# A nanobody against CutA, residue by residue

The target was the divalent-cation tolerance protein CutA from the Bacteroidota/Chlorobiota group, and the binder was a 121-residue nanobody (VHH).

Target sequence: MGTEFILVLTTIEKYLNAVQIAKVLIAEKLAACCTILQNATSFYEWQGALEDRKENVLLIKTTKVKFEALRNRIVELHTDKVPEIISVKIDDGLKEYLSWVEATTM

Starting nanobody: QVQLVESGGGLVQAGGSLRLSCAASGFTFSKTNMHWYRQAPGKEREWVAAISNDSIFIHYADSVKGRFTISRDNAKNTVYLQMNSLKPEDTAVYYCNVDLKEEERRSRSYWGQGTQVTVSS

A model of the two together, with the target as the first chain:
Amino acid sequence: MGTEFILVLTTIEKYLNAVQIAKVLIAEKLAACCTILQNATSFYEWQGALEDRKENVLLIKTTKVKFEALRNRIVELHTDKVPEIISVKIDDGLKEYLSWVEATTM
Amino acid sequence: QVQLVESGGGLVQAGGSLRLSCAASGFTFSKTNMHWYRQAPGKEREWVAAISNDSIFIHYADSVKGRFTISRDNAKNTVYLQMNSLKPEDTAVYYCNVDLKEEERRSRSYWGQGTQVTVSS
Repeated sequence: MGTEFILVLTTIEKYLNAVQIAKVLIAEKLAACCTILQNATSFYEWQGALEDRKENVLLIKTTKVKFEALRNRIVELHTDKVPEIISVKIDDGLKEYLSWVEATTM
Repeated sequence: QVQLVESGGGLVQAGGSLRLSCAASGFTFSKTNMHWYRQAPGKEREWVAAISNDSIFIHYADSVKGRFTISRDNAKNTVYLQMNSLKPEDTAVYYCNVDLKEEERRSRSYWGQGTQVTVSS
């Protein structure tokens, strides 16, 4: 019956846009913490060819109840037409940290 | 078609000021975030500043914070970079940039032709 915590991942090409997303999500209490990992390279097939793109990965800590609002906000700010936005359930964590995540996103 | 045209560059002595402008057309300017980048000879292009569509979120590279001010006028489809306390290391070609959603899966980056800023000691 407790709070469900999630890690949300999204990727975006420009670092400055990643920073904007992070700051907006925190200011609007949609996330407790956003970590940006720079210099990622994504590989995928597009129209029959292998392509790649340098990107920034955002690691976003929040609660499940915030996911819909968070996702919609990222779509508004994102520059990709169909952005990668996926969530992973946090099975366990330091109790005090998770309590902080919940309190910060209320 | 998307067009970005920078202007306002030139030669200035260290400690001086310049104001760059970037006139935009071919997209809905008031709904986009705008960026300034620069590229010094022999170096990779580096970001300088960004401003959100509504001017609420503004971010600067550490090397220019406190000296440069980004702004925009949505009625004129123009983004500005006010550069004060210029240093020789600010010498570069300055570009404005926008990323737009495309028909394809990903965004596309658009760049102007750039404007040269040269700061003499």

The site on CutA spanned a helical face carrying L16, N17 and Q20, the neighboring loop residues E13 and K14, a loop running from H78 through V82, and strands bearing Y44, W46 and R53. Residues are numbered sequentially along each chain, without an antibody numbering scheme.

All structures and binding outcomes here came from computational prediction, and none was measured in an assay. Each variant was built from the best design up to that point, called the parent, and compared with it.

## CDR3 and the base of CDR2

The first mutation was E102→S in CDR3, where the glutamate only grazed the target's K81. Relative to the parent, predicted affinity rose. The serine also just grazed K81, while the binder's R105 gained contact with the target's V82 and its R106 lost a hydrogen bond to the target's Y44. The benefit may have come from the loop settling differently, since position 102 itself gained nothing. The mutation was kept.

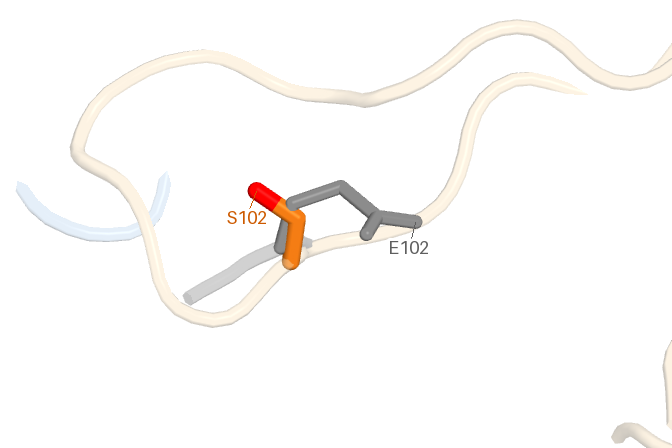
E102→S, with the old side chain in gray and the new one in orange; target residues, blue in the close-ups, are too distant to appear here. Throughout, dashed lines are the polar contacts of just the one model drawn; the discussion ignores those that don't recur across predictions.

Next came S109→A, at a CDR3 serine that by then lay in only slight contact with the target's K14. The sequence containing it was predicted to bind about as tightly as the parent. Alanine made no persistent contact, and the binder's D99 stopped packing against K14. The serine hydroxyl apparently contributed little, and the parent stayed as it was.

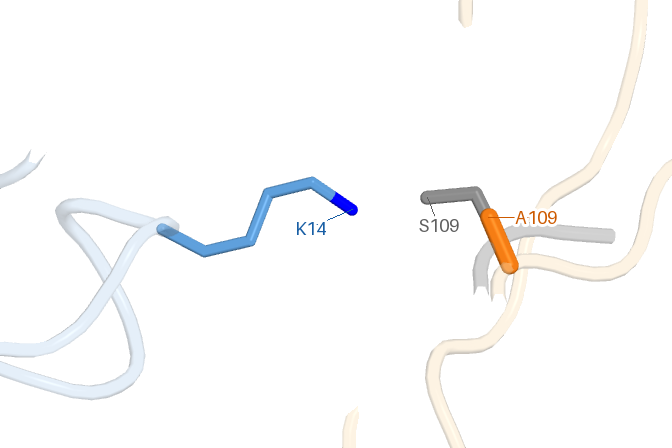
S109→A beside the target's K14.

I51→R replaced a CDR2 isoleucine that brushed the target's L16. Predicted affinity was reduced, and the variant was dropped. Arginine touched L16 just as lightly, but the binder's N53 lost a hydrogen bond to the target's Q20. This position usually faces into a nanobody's core, so a long, charged side chain may have disturbed the support for CDR2.

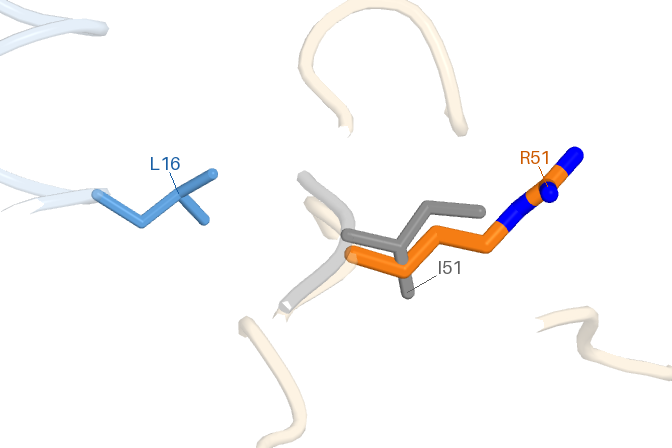
I51→R near the target's L16.

S107→N altered a CDR3 serine that rested against the target's T79 and hydrogen-bonded to D80 through its backbone. The binder was now predicted to bind more readily. Asparagine preserved those contacts and added hydrogen bonds to the target's E13, T79 and D80, while the binder's K101 gained a backbone-to-backbone bond with T79. An amide reaches farther than a serine hydroxyl and can both donate and accept hydrogen bonds, which probably suited this polar, acidic patch. This variant became the parent.

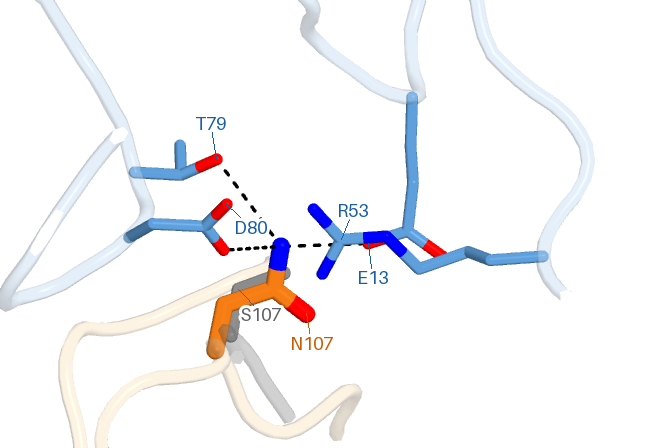
S107→N among the target's E13, R53, T79 and D80.

## CDR2 beside the helix

S52→W was made at a CDR2 serine lying lightly against the target's L16 and Q20. Afterward the binder was predicted to hold the target far more loosely than the parent did. The model could not place it reliably, leaving no new contacts to interpret. A residue with few contacts can still sit in a tight space, and tryptophan may simply not have fitted beside the helix. The variant was discarded.

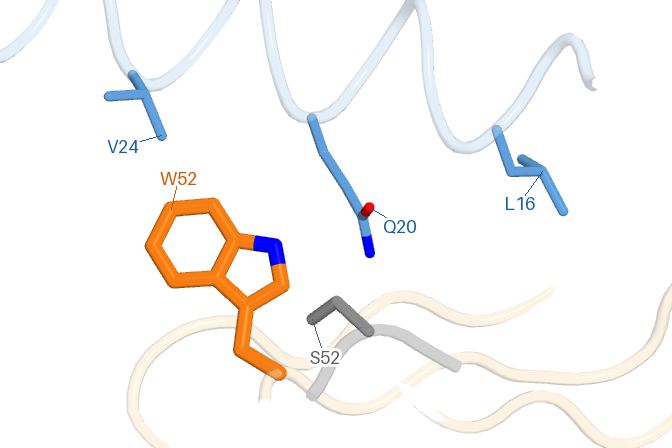
S52→W with the target's L16, Q20 and V24.

The next variant combined S52→M, L100→Q, S102→D and E103→Y. The binder's S52 grazed the target's L16 and Q20, L100 grazed T79, and S102 and E103 each grazed K81. With these mutations, predicted recognition deteriorated sharply, and none was kept. Again no trustworthy complex emerged. Crowding at position 52 would fit the tryptophan result, but the loss could not be assigned to any one mutation.

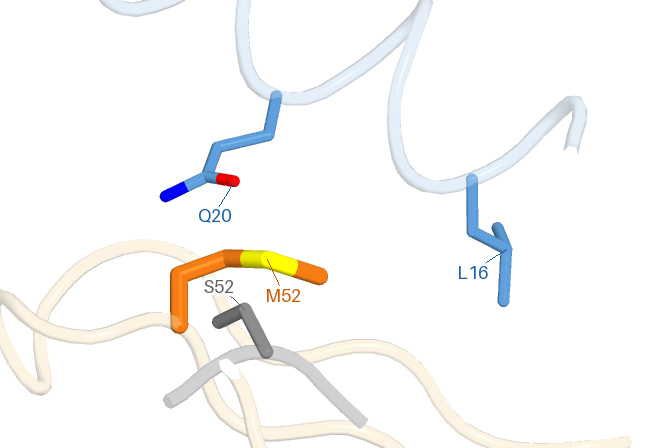
S52→M, one of this variant's mutations, with the target's L16 and Q20.

I51→V shortened the isoleucine that brushed the target's L16. Predicted affinity was neither raised nor lowered appreciably, so isoleucine remained. Valine made the same marginal contact. Together with the arginine result, this suggested a structural position suited to a branched hydrophobic side chain.

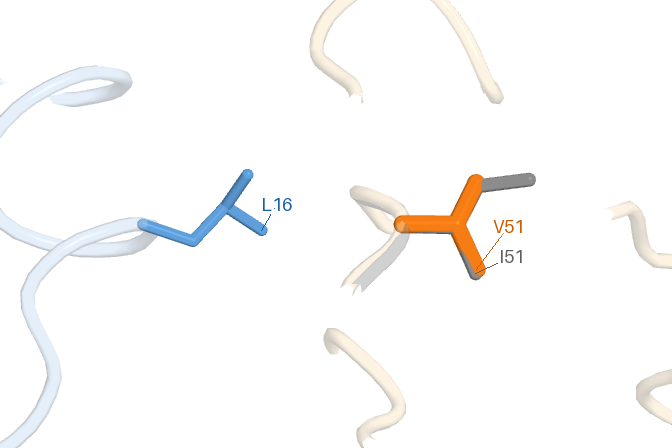
I51→V near the target's L16.

## CDR3 across the target's loops and strands

N107→I replaced the asparagine that hydrogen-bonded to the target's E13, T79 and D80. The sequence containing it was predicted to bind much more loosely and was rejected. No dependable binding arrangement was found. Isoleucine is similar in size to asparagine, but its side chain cannot form hydrogen bonds, so it would probably have covered the target's polar groups without satisfying them.

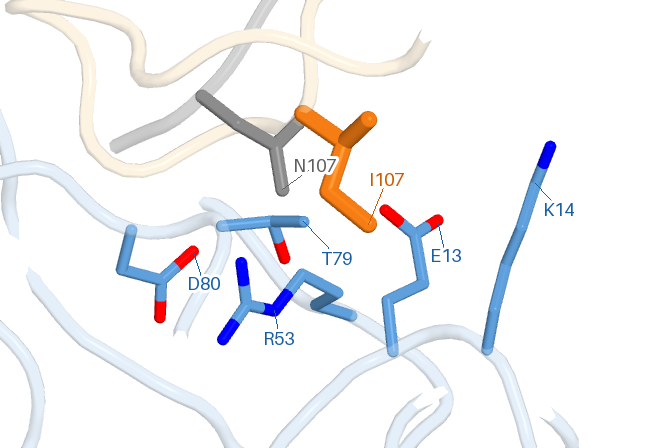
N107→I among the target's E13, K14, R53, T79 and D80.

R106→F changed an arginine that lay against the target's Y44 and R53 and formed a salt bridge with the target's E51. Its positive charge also sat close to that of R53. Predicted affinity improved. Phenylalanine gave up the salt bridge, kept the contacts with Y44 and R53, and reached the target's W46. Aromatic packing and relief from charge repulsion plausibly outweighed the lost ion pair, since exposed salt bridges are often worth little in water. F106 was carried forward.

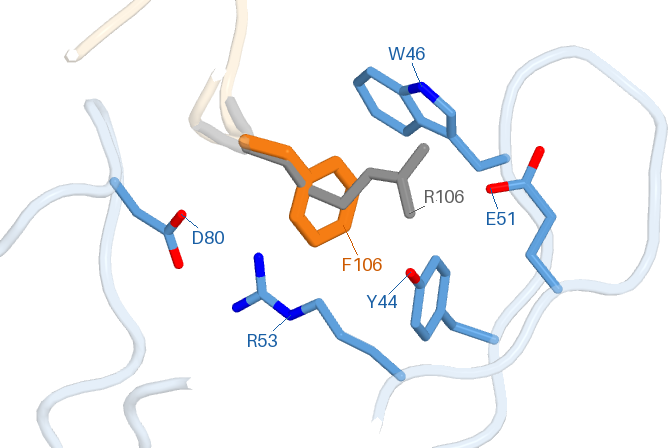
R106→F with the target's Y44, W46, E51, R53 and D80.

N107→Q lengthened the amide side chain that bonded to the target's E13, T79 and D80. The binder was predicted to bind much as before. Glutamine retained the hydrogen bonds to E13 and T79, and its backbone still bonded to D80, although its side chain no longer did. The binder's K101 also came to rest against T79. The amide group seemed to matter more than its exact reach, and asparagine stayed.

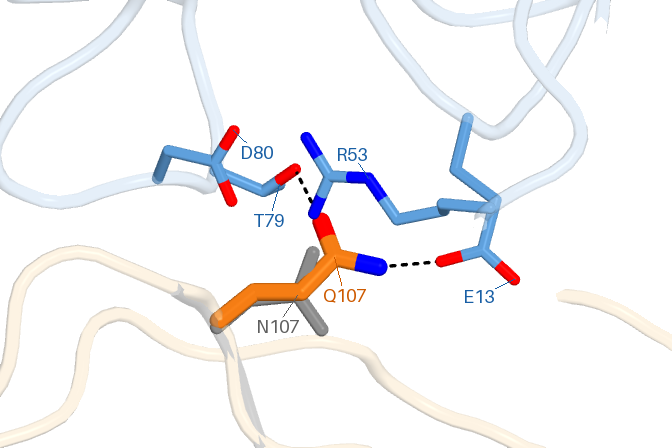
N107→Q among the target's E13, R53, T79 and D80.

K101→Q replaced a lysine that hydrogen-bonded to the backbone of the target's V75 and H78, made a main-chain bond with T79, and lay along D80 and K81. The modelled binder then held the target more loosely than the parent did. Glutamine bonded to the backbone of H78 and D80 and lay against T79, D80 and K81, but the bonds to V75 and T79 were gone. These residues sit where a target helix ends, and the exposed carbonyls at such an end tend to favor a positive charge. A shorter, neutral side chain was probably a poorer partner, and lysine was retained.

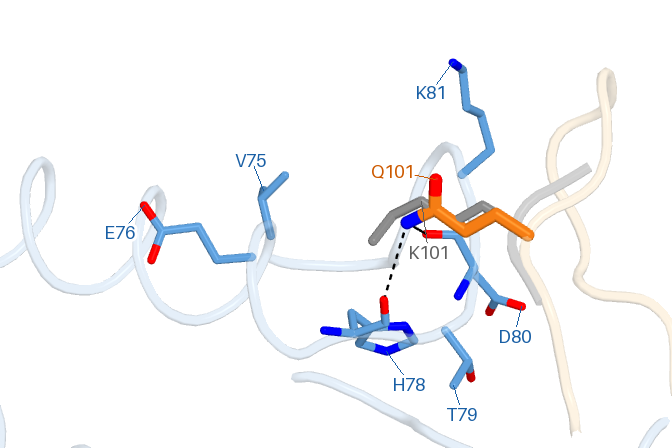
K101→Q along the target's V75, E76, H78, T79, D80 and K81.

L100→Y was made at a leucine that only skimmed the target's T79. Predicted recognition deteriorated greatly, and the variant was set aside. Tyrosine also just skimmed T79, while the binder's K101 gained contact with T79 and lost its bond to the H78 backbone. These small shifts did not explain so large a loss. The bulky ring may have strained the conformation of CDR3.

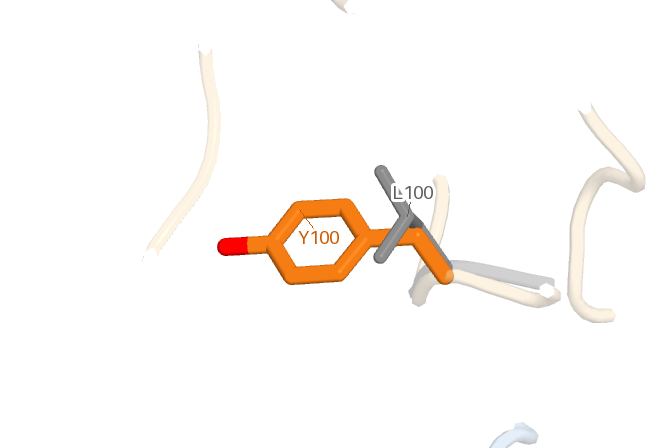
L100→Y, with no target residue near enough to be drawn.

K101→Y put an aromatic ring in place of the lysine that reached the backbone of the target's V75 and H78 and ran along D80 and K81. Predicted affinity fell far below the parent's, and the complex could not be modelled with confidence. Like glutamine, tyrosine lacked the positive charge, and its rigid bulk probably made the fit poorer still. Lysine again stayed.

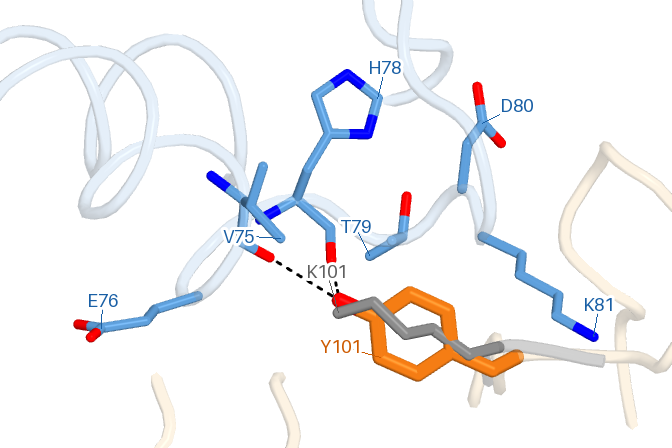
K101→Y along the target's V75, E76, H78, T79, D80 and K81.

## The helical face and the rim of the site

N33→D changed a CDR1 asparagine that sat against the target's L16 and hydrogen-bonded to N17 and Q20. The sequence containing it was predicted to bind far more loosely and was not kept. Aspartate held only the bond to N17. The binder's N53 also lost its bond to Q20, and new packing by the binder's H35 against L16 and K101 against T79 did not compensate. Aspartate has nearly the shape of asparagine, but it cannot donate a side-chain hydrogen bond, and its charge was likely costly to bury beside a leucine.

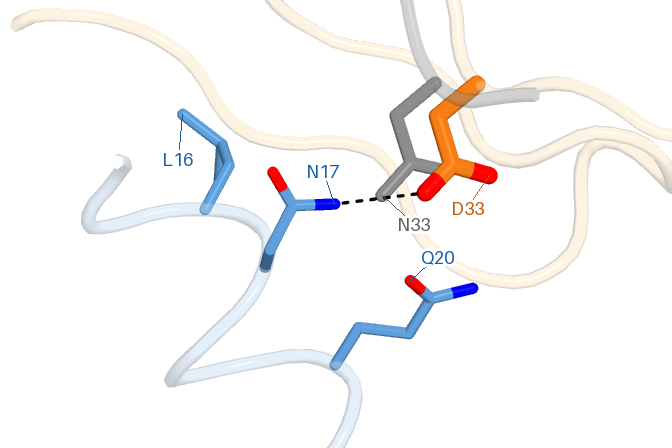
N33→D with the target's L16, N17 and Q20.

H59→V replaced a CDR2 histidine that, in this parent, leaned on the target's Y15. Predicted affinity improved. Valine contacted both Y15 and L16, and the binder's K101 gained contact with the target's T79. A compact nonpolar side chain probably matched this hydrophobic part of the helix better than a polar ring did. The variant became the parent.

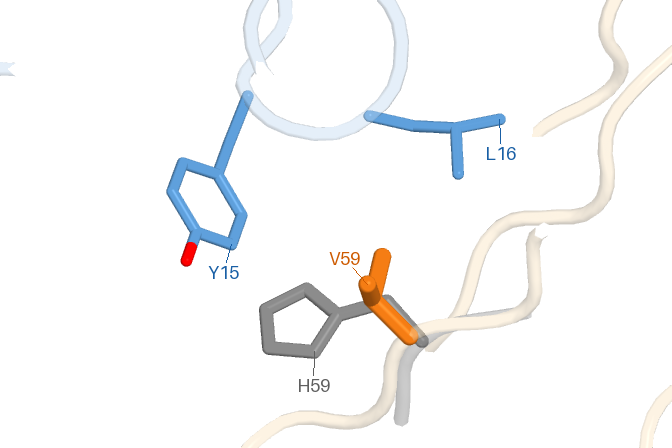
H59→V against the target's Y15 and L16.

L100→V trimmed the leucine that skimmed the target's T79. The binder was predicted to bind about as readily as before, so the parent was unchanged. Valine likewise skimmed T79, and the binder's K101 lost its bond to the H78 backbone and its contact with K81. The H78 bond had also disappeared with tyrosine here, so its loss was unlikely to account for that much poorer result. Side-chain bulk seemed the better explanation.

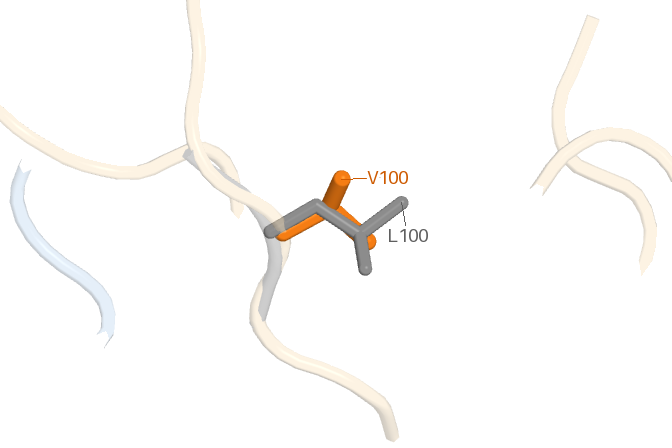
L100→V, with no target residue close enough to appear.

T32→N, N53→F, L100→V and S109→E were then made together. The binder's T32 had no persistent contact, while N53 grazed the target's Q20, L100 grazed T79 and S109 grazed K14. After these mutations, the binder was predicted to hold the target more tightly than the parent did, and all were kept. E109 formed a salt bridge with K14, and F53 lightly touched Q20 and L77. N32 remained out of steady contact, V100 still grazed T79, and the binder's E104 lost contact with the target's W46. The salt bridge was an appealing explanation, but only L100→V had been tested alone, with little effect, so no single mutation could be credited.

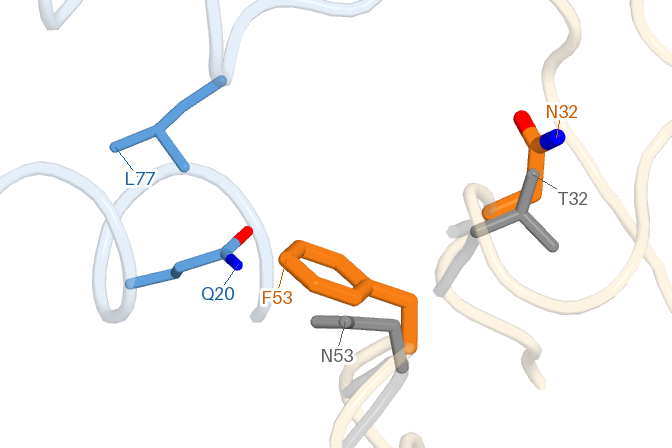
N53→F and T32→N, with the target's Q20 and L77.

## The complete interface

That last variant was the best overall. It carried T32→N, N53→F, H59→V, L100→V, E102→S, R106→F, S107→N and S109→E. Its interface was modelled confidently, and its predicted binding was far better than that of the starting design.

Final nanobody: QVQLVESGGGLVQAGGSLRLSCAASGFTFSKNNMHWYRQAPGKEREWVAAISFDSIFIVYADSVKGRFTISRDNAKNTVYLQMNSLKPEDTAVYYCNVDVKSEERFNREYWGQGTQVTVSS

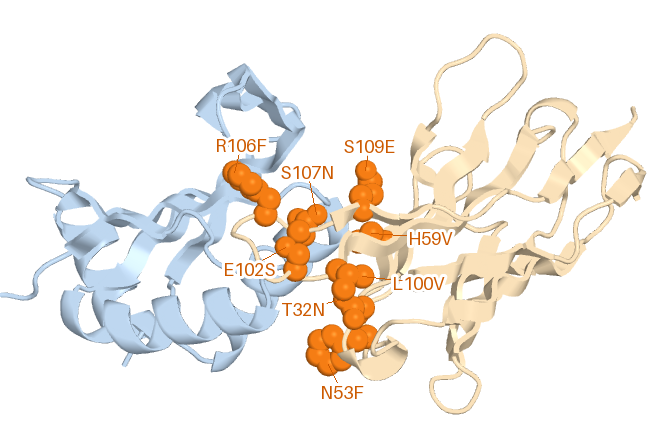
The final complex, with the target in pale blue, the binder in pale orange and the side chains that differ from the start as orange spheres.

## What CutA wants from a binder

On the target's helical face, the predictions favored a neutral amide at binder position 33, bonding to N17 and Q20, and a compact hydrophobe at 59, against Y15 and L16. The binder's H35, A50 and F57 also covered this face, though they were never varied.

In CDR3, the predictions favored lysine at 101 for the backbone of the target's V75 and H78, and an aromatic ring at 106 for Y44, W46 and R53. Position 107 did best with asparagine or glutamine, facing the target's E13, T79 and D80. Serine was preferred to glutamate at 102, probably for indirect reasons. The target's K14 was met by the binder's N97, D99 and E109, although their separate contributions were not established.

The predictions argued against a negative charge at binder position 33, arginine at 51, a hydrophobe at 107, and glutamine or tyrosine at 101. They also disfavored large rings at 52 and 100, even though those positions hardly touched the target.